# Designing a minibinder against a Pseudomonadota glyoxalase

Target glyoxalase: MSASKSAITPVVFYRDPIAALHWLEAAFGFETEVLLTDAEGKLAHAEMTFRDCNIGIGGEWEGPQLGGARMRSPASLDGAGTQFMRLNLAEGLDAHCERARAAGAVITEEPQDQFYGARTYRARDLEGHVWTFSQDVRVVSGEEMAAVSGLTIETSLRKED

Starting minibinder: GRRLSRALAIRIAAAARDFFAQRPDAAAEVRFTLEDEPPDDDDDEYIVTLNMLAKNRELILTATIEQNDDGKIRARITIEPRD

Predicted complex (target, then binder):
Amino acid sequence: MSASKSAITPVVFYRDPIAALHWLEAAFGFETEVLLTDAEGKLAHAEMTFRDCNIGIGGEWEGPQLGGARMRSPASLDGAGTQFMRLNLAEGLDAHCERARAAGAVITEEPQDQFYGARTYRARDLEGHVWTFSQDVRVVSGEEMAAVSGLTIETSLRKED
Amino acid sequence: GRRLSRALAIRIAAAARDFFAQRPDAAAEVRFTLEDEPPDDDDDEYIVTLNMLAKNRELILTATIEQNDDGKIRARITIEPRD
Repeated sequence: MSASKSAITPVVFYRDPIAALHWLEAAFGFETEVLLTDAEGKLAHAEMTFRDCNIGIGGEWEGPQLGGARMRSPASLDGAGTQFMRLNLAEGLDAHCERARAAGAVITEEPQDQFYGARTYRARDLEGHVWTFSQDVRVVSGEEMAAVSGLTIETSLRKED
Repeated sequence: GRRLSRALAIRIAAAARDFFAQRPDAAAEVRFTLEDEPPDDDDDEYIVTLNMLAKNRELILTATIEQNDDGKIRARITIEPRD
């Protein structure tokens, strides 16, 4: 698998990032590419791969280099988060969900076909981070999406034609 | 492989700086020094040495980088007073 990176590498923070690495490998099939620890084995940073993407894993932290911001896990924020991860699978979404369930993921939305042509499931991980996994299963036109959803579909914030 | 890429070394140095800058009394200045090829034969490690200046002392941050049997990279960092 190529080690090239996209323009964005998300970093996900955990109270116990070492446990998170093991869990994410078991539950979601992520692979640990880089693990940086101190002499006591405390994680400073890790990078995992899944398909063509890299994901950073870190322990909770704050400091002047973050301008006073605090990077926290939902486990430390009463379940709150400001983002979730959405990952595309090429195939095997239902089996992936069963793998995650067997590893203890909380399945919050069971695998189901969406009006926009993807089959998705959603889970919370061991510390409450939300992950949505998606597999394209059919092509749906913007016209069809609008008709079945009742939504207006626009492809630009600018109203130029 | 076992050779530290520049992109990986930069990520390790940045992560190490951020990790150790969390010390309340640190005024970290990190200089990144990349070692050349590992020593012959018996050594599966690369060493990345970063110098860090705290207010009271100079510190050496050493990242030992190894590749596991399955090709994955592990880096362990230590921080010590400079002697």

Every structure and outcome here is a computed prediction, and none comes from an experiment.

## Design 1: I12K + F19L + I73L

Binder I12 and F19 lie in helix 1, and I73 in strand 4. The starting design, our first working design, has no reliable placement on the target, so their contacts are unknown. I12K + F19L + I73L is expected to weaken the complex. The variant cannot be placed either, leaving no contacts to explain the decline, and the changes are dropped.

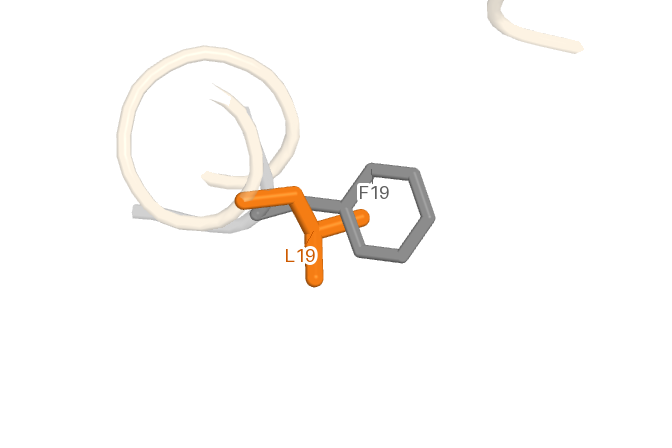
F19L, with the old binder laid onto the new pose and no target residue near enough to draw; close-ups show old side chains in gray, new ones in orange and target residues in blue. Here and below, any dashes link polar atoms that lie close in one sampled model; the text counts only contacts that most of the models share.

## Design 2: A16G + Q22R

Both binder positions are in helix 1, with no contacts yet assignable. With A16G + Q22R, predicted binding comes out stronger than for the working design. A credible complex appears, in which binder G16 grazes target L36 and binder R22 rests against target W61. Glycine may make room, and arginine pairs well with aromatic rings, but their contributions cannot be separated. Both are carried forward.

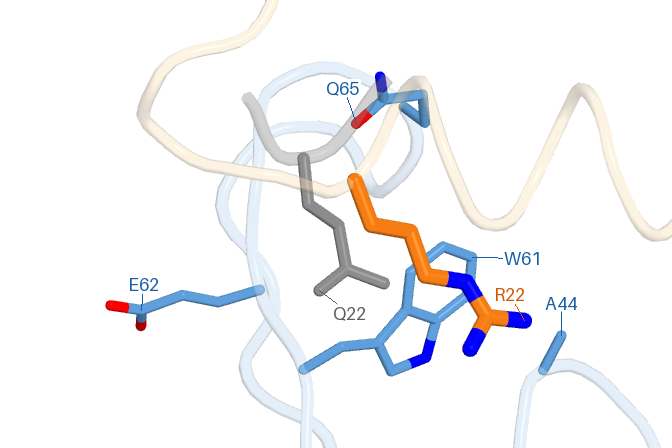
Q22R with target A44, W61, E62 and Q65.

## Design 3: A15G + A21S + R74G

In binder helix 1, A15 lies against target H45, and A21 makes a backbone hydrogen bond with target Q65. Binder R74, in strand 4, leans on target L35. The variant's predicted affinity sinks far below that of the working design, and the binding mode becomes uncertain. The two glycines plausibly remove contact surface and loosen both helix and strand. The set is discarded.

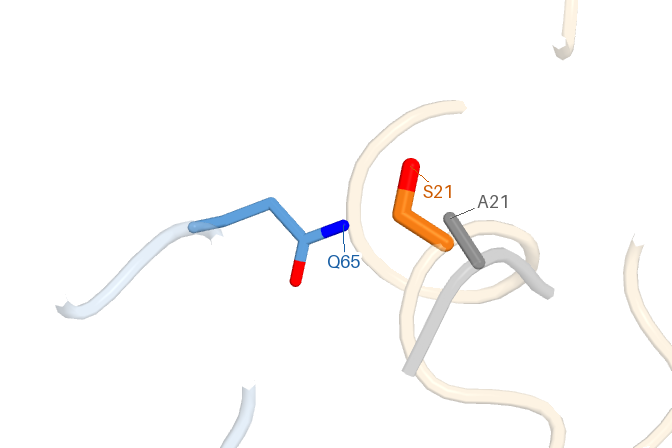
A21S with target Q65.

## Design 4: G16D

Binder G16 makes only light contact with target L36. In comparison to the working design, the binder carrying G16D shows a large predicted loss of affinity. No dependable complex remains. Aspartate probably brings bulk and charge into a tight space beside a nonpolar side chain, so glycine stays.

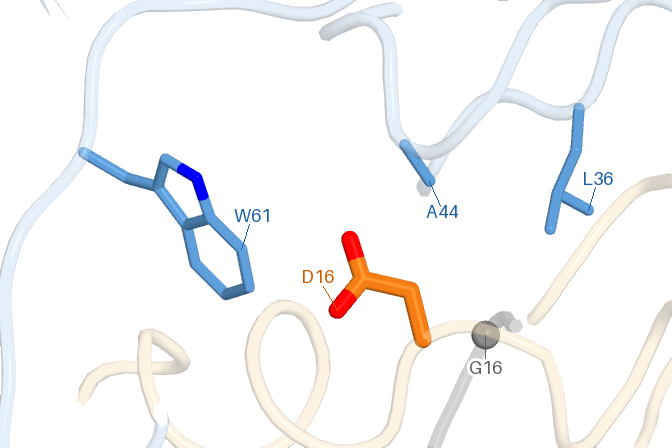
G16D, laid onto the earlier design's pose, with target L36, A44 and W61.

## Design 5: I77M

Binder I77, in strand 4, contacts target L36 and D38, while its backbone hydrogen-bonds to those of target T37 and A39. The binder bearing I77M is predicted to outperform the working design by a wide margin. Methionine retains these contacts and also reaches target A44, while binder R74 gains a hydrogen bond to the backbone of target T32. A longer, flexible, unbranched side chain seems to fill this space better. I77M joins the working design.

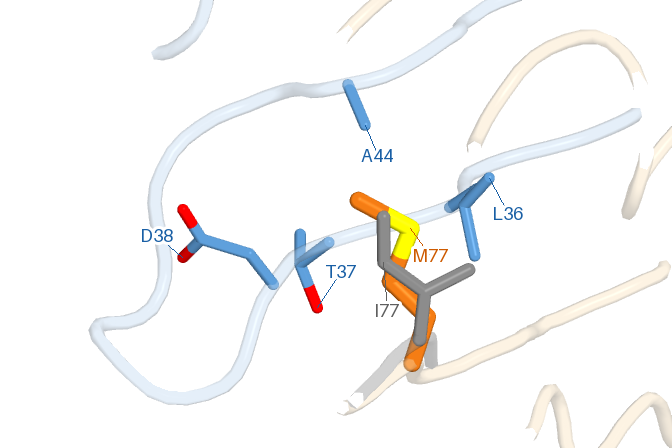
I77M with target L36, T37, D38 and A44.

## Design 6: M77Y

Binder M77 nestles among target L36, D38 and A44, with its backbone bonded to target T37 and A39. M77Y is expected to weaken the complex greatly. The binder loses its defined position, probably because a broad, rigid ring cannot fit where isoleucine and methionine do. Methionine is retained.

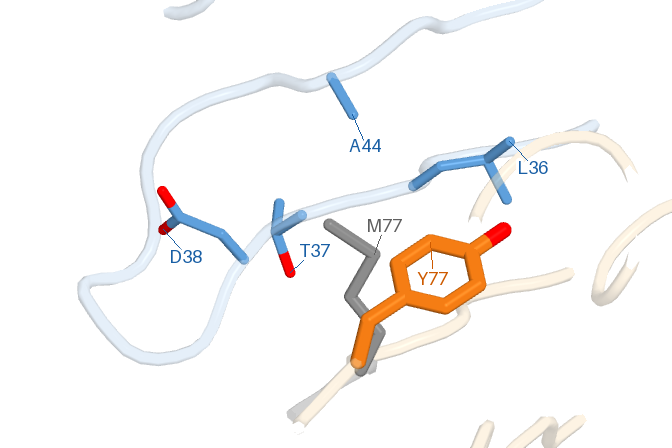
M77Y with target L36, T37, D38 and A44.

## Design 7: R6E

Binder R6, in helix 1, has no lasting contact with the target. With R6E, computed binding comes out much weaker than for the working design, and the placement becomes unreliable. Direct contacts do not explain this. One possibility is longer-range repulsion, since the target site includes acidic E31, E33, D38 and E47. The change is rejected.

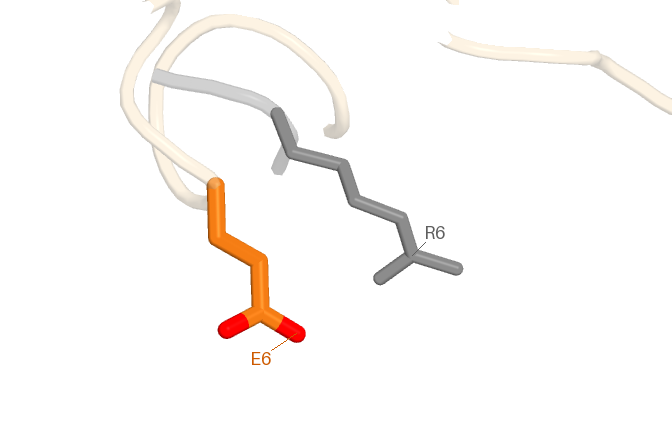
R6E, with no target residue near enough to draw.

## Design 8: T78D

Binder T78, in strand 4, just brushes target A39. The T78D variant's predicted affinity falls well below that of the working design, with no convincing complex. Aspartate is a poor strand former, and its charge may be unwelcome near target D38. Threonine, which suits strands, stays.

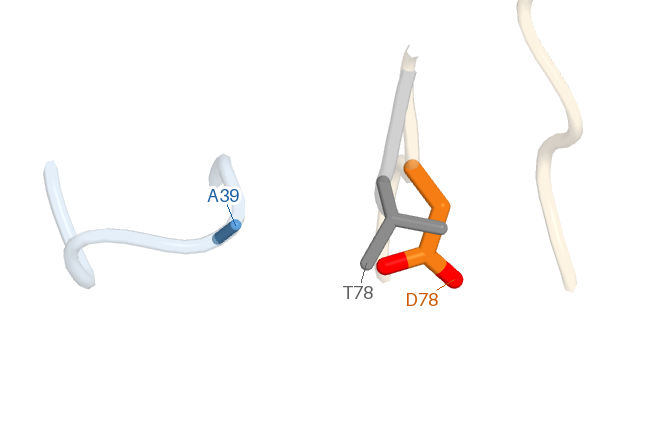
T78D with target A39.

## Design 9: R23E

Binder R23 sits in a loop and does not consistently touch the target. Compared with the working design, the binder carrying R23E shows a steep drop in predicted affinity and no settled binding mode. As with R6E, no lost contact accounts for it, though charge reversal near an acidic surface could. Arginine is kept.

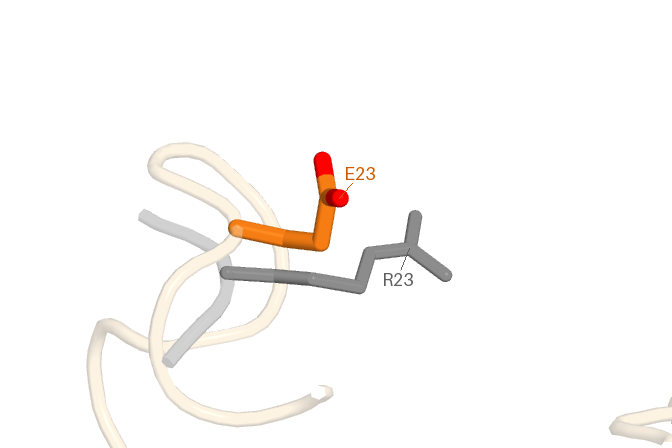
R23E, with no target residue near enough to draw.

## Design 10: A14L + A28P + I60V

Binder A14 is in helix 1, A28 in a loop and I60 in strand 3, all without persistent target contacts. The binder bearing A14L + A28P + I60V is predicted to outperform the working design. The new residues make no regular contacts either, so the interface offers no explanation. The benefit may lie in the binder's own fold, for instance through a stiffer loop. All three are adopted.

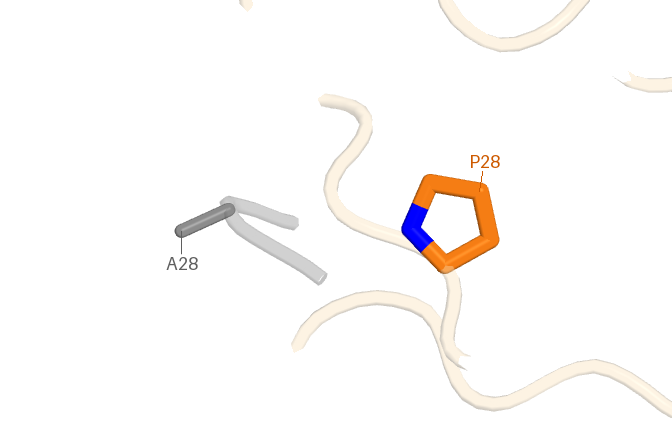
A28P, with the old binder laid onto the new pose and no target residue near enough to draw.

## Design 11: F19L + K72H + A75N

Binder F19 lies against target D38, L43 and A44. In binder strand 4, K72 skims target E31, T32 and E33, while A75 contacts target L36 and pairs its backbone with target L35 and T37. F19L + K72H + A75N is expected to weaken the complex severely, and the binder can no longer be placed with confidence. Losing an aromatic ring, reducing positive charge near glutamates and putting a polar group beside target L36 could each contribute. None is kept.

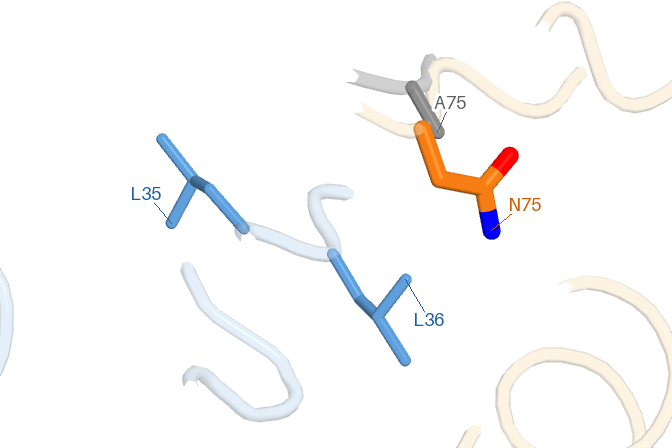
A75N with target L35 and L36.

## Design 12: A15S

The methyl group of binder A15 rests on target H45. With A15S, modelled binding comes out weaker than for the working design. Serine preserves the contact and even adds a hydrogen bond to target H45. That bond may not repay the cost of stripping water from the hydroxyl, or serine's lower helix propensity. Alanine remains.

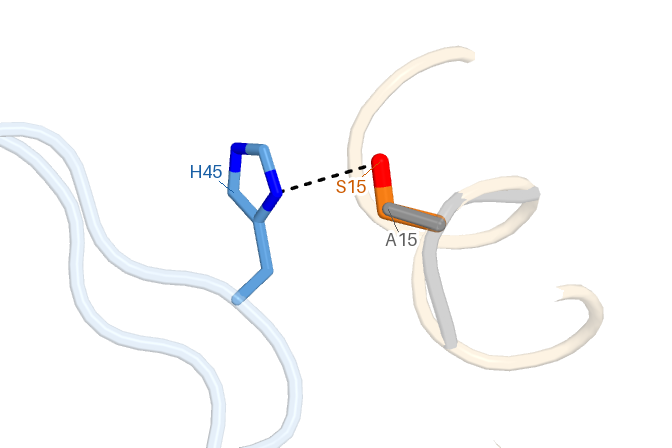
A15S with target H45.

## Design 13: R2S + G16Q + A21D

Binder R2, in a loop, forms salt bridges with target E33 and E47 and a backbone hydrogen bond with the former. Binder G16 grazes target L36, and binder A21 has its backbone bond with target Q65. The variant's predicted affinity sinks far below that of the working design, and its position becomes uncertain. Lost salt bridges, crowding at binder position 16 and added negative charge are all plausible causes. The set is dropped.

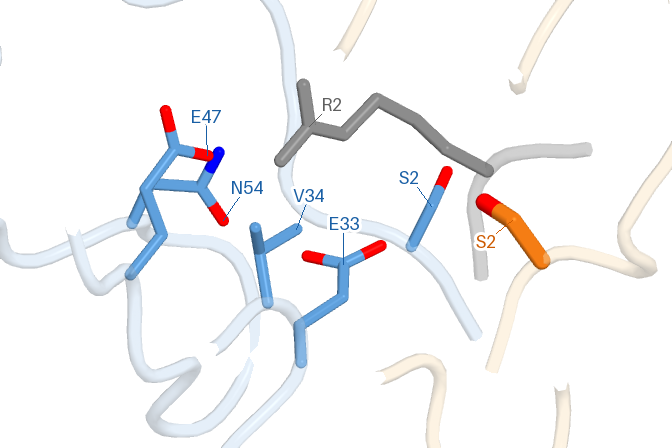
R2S with target S2, E33, V34, E47 and N54.

## Design 14: I73P + T78A

Binder I73 contacts target V34 and pairs its backbone with target E33 and L35, while binder T78 lightly touches target A39. Relative to the working design, the binder carrying I73P + T78A shows a large predicted loss of affinity, with no trustworthy complex. Proline lacks the amide hydrogen needed for strand pairing, making it the likelier cause, although T78A may contribute. Both are discarded.

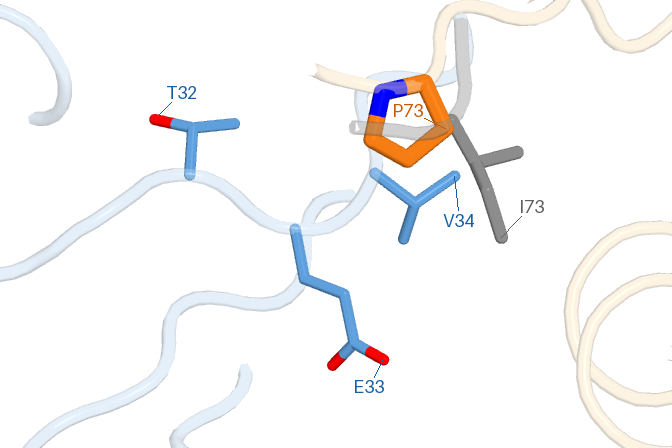
I73P with target T32, E33 and V34.

## Design 15: R57E + A63V + R82A

Binder R57 and A63 are in strand 3, and R82 is in a loop. None contacts the target consistently. The binder bearing R57E + A63V + R82A is predicted to outperform the working design. Of the new residues, only V63 reaches the target, brushing its L36. Valine may add a little packing and steady the strand, but its effect is not isolated. The gain comes despite the loss of two arginines, so any charge preference probably depends on position. All three are carried forward.

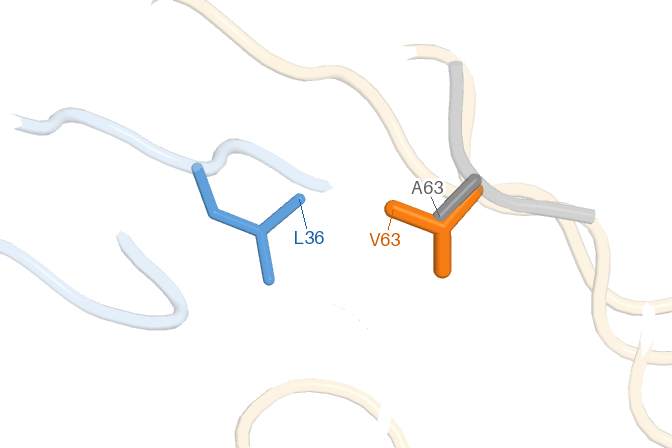
A63V with target L36.

## Design 16: F19M + R74K

Binder F19 now contacts target D38, K42, L43 and A44. Binder R74 leans on target L35 and hydrogen-bonds to the backbone of target T32. F19M + R74K is expected to weaken the complex substantially. M19 keeps only target L43 and A44, while K74 loses the hydrogen bond and scarcely reaches target L35.

Elsewhere, binder R2 gains packing with target E33, binder D18 meets target W61, and binder K72 takes over the bond to target T32. These gains apparently cannot replace the broad surfaces of phenylalanine and arginine, and neither change is kept.

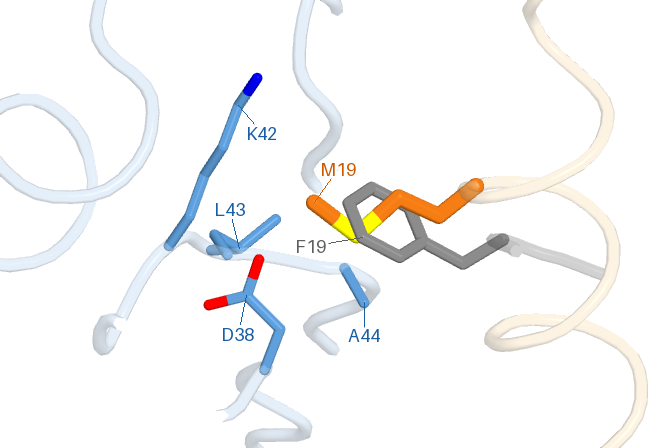
F19M with target D38, K42, L43 and A44.

## The final design

Design 15 is the best overall, with a confidently modelled interface and far stronger predicted binding than the start. It carries A14L + A16G + Q22R + A28P + R57E + I60V + A63V + I77M + R82A.

Final minibinder: GRRLSRALAIRIALAGRDFFARRPDAAPEVRFTLEDEPPDDDDDEYIVTLNMLAKNEELVLTVTIEQNDDGKIRARMTIEPAD

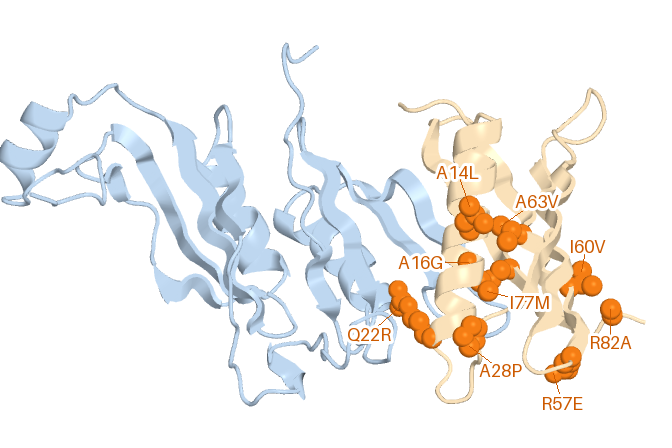
The final complex, with the target in pale blue, the binder in pale orange and side chains that differ from the start as orange spheres.

## What this target wants from a binder

The predictions favor a strand that pairs with the target's backbone from E33 to A39, through binder I73, A75 and M77. Nonpolar side chains suit these positions: isoleucine against target V34, alanine against target L36, and flexible methionine between target L36 and D38. Alongside them, binder R74 covers target L35 and bonds to target T32.

On the binder's helix, the favored pattern is small residues at A15 and G16, facing target H45 and L36, with larger ones around them. Binder I12 meets target V34 and L36, binder F19 spans target D38 and K42 to A44, and binder R22 lies on target W61. Positive side chains complement the acidic site, with binder R11 forming a salt bridge to target E47 and binder K72 to target E31.

The predictions disfavor acidic residues at binder positions 6, 16, 23 and 78, serine at 15 and tyrosine at 77. Proline in the pairing strand and replacements for binder F19 or R74 also look risky, though these appear only in combination with other changes.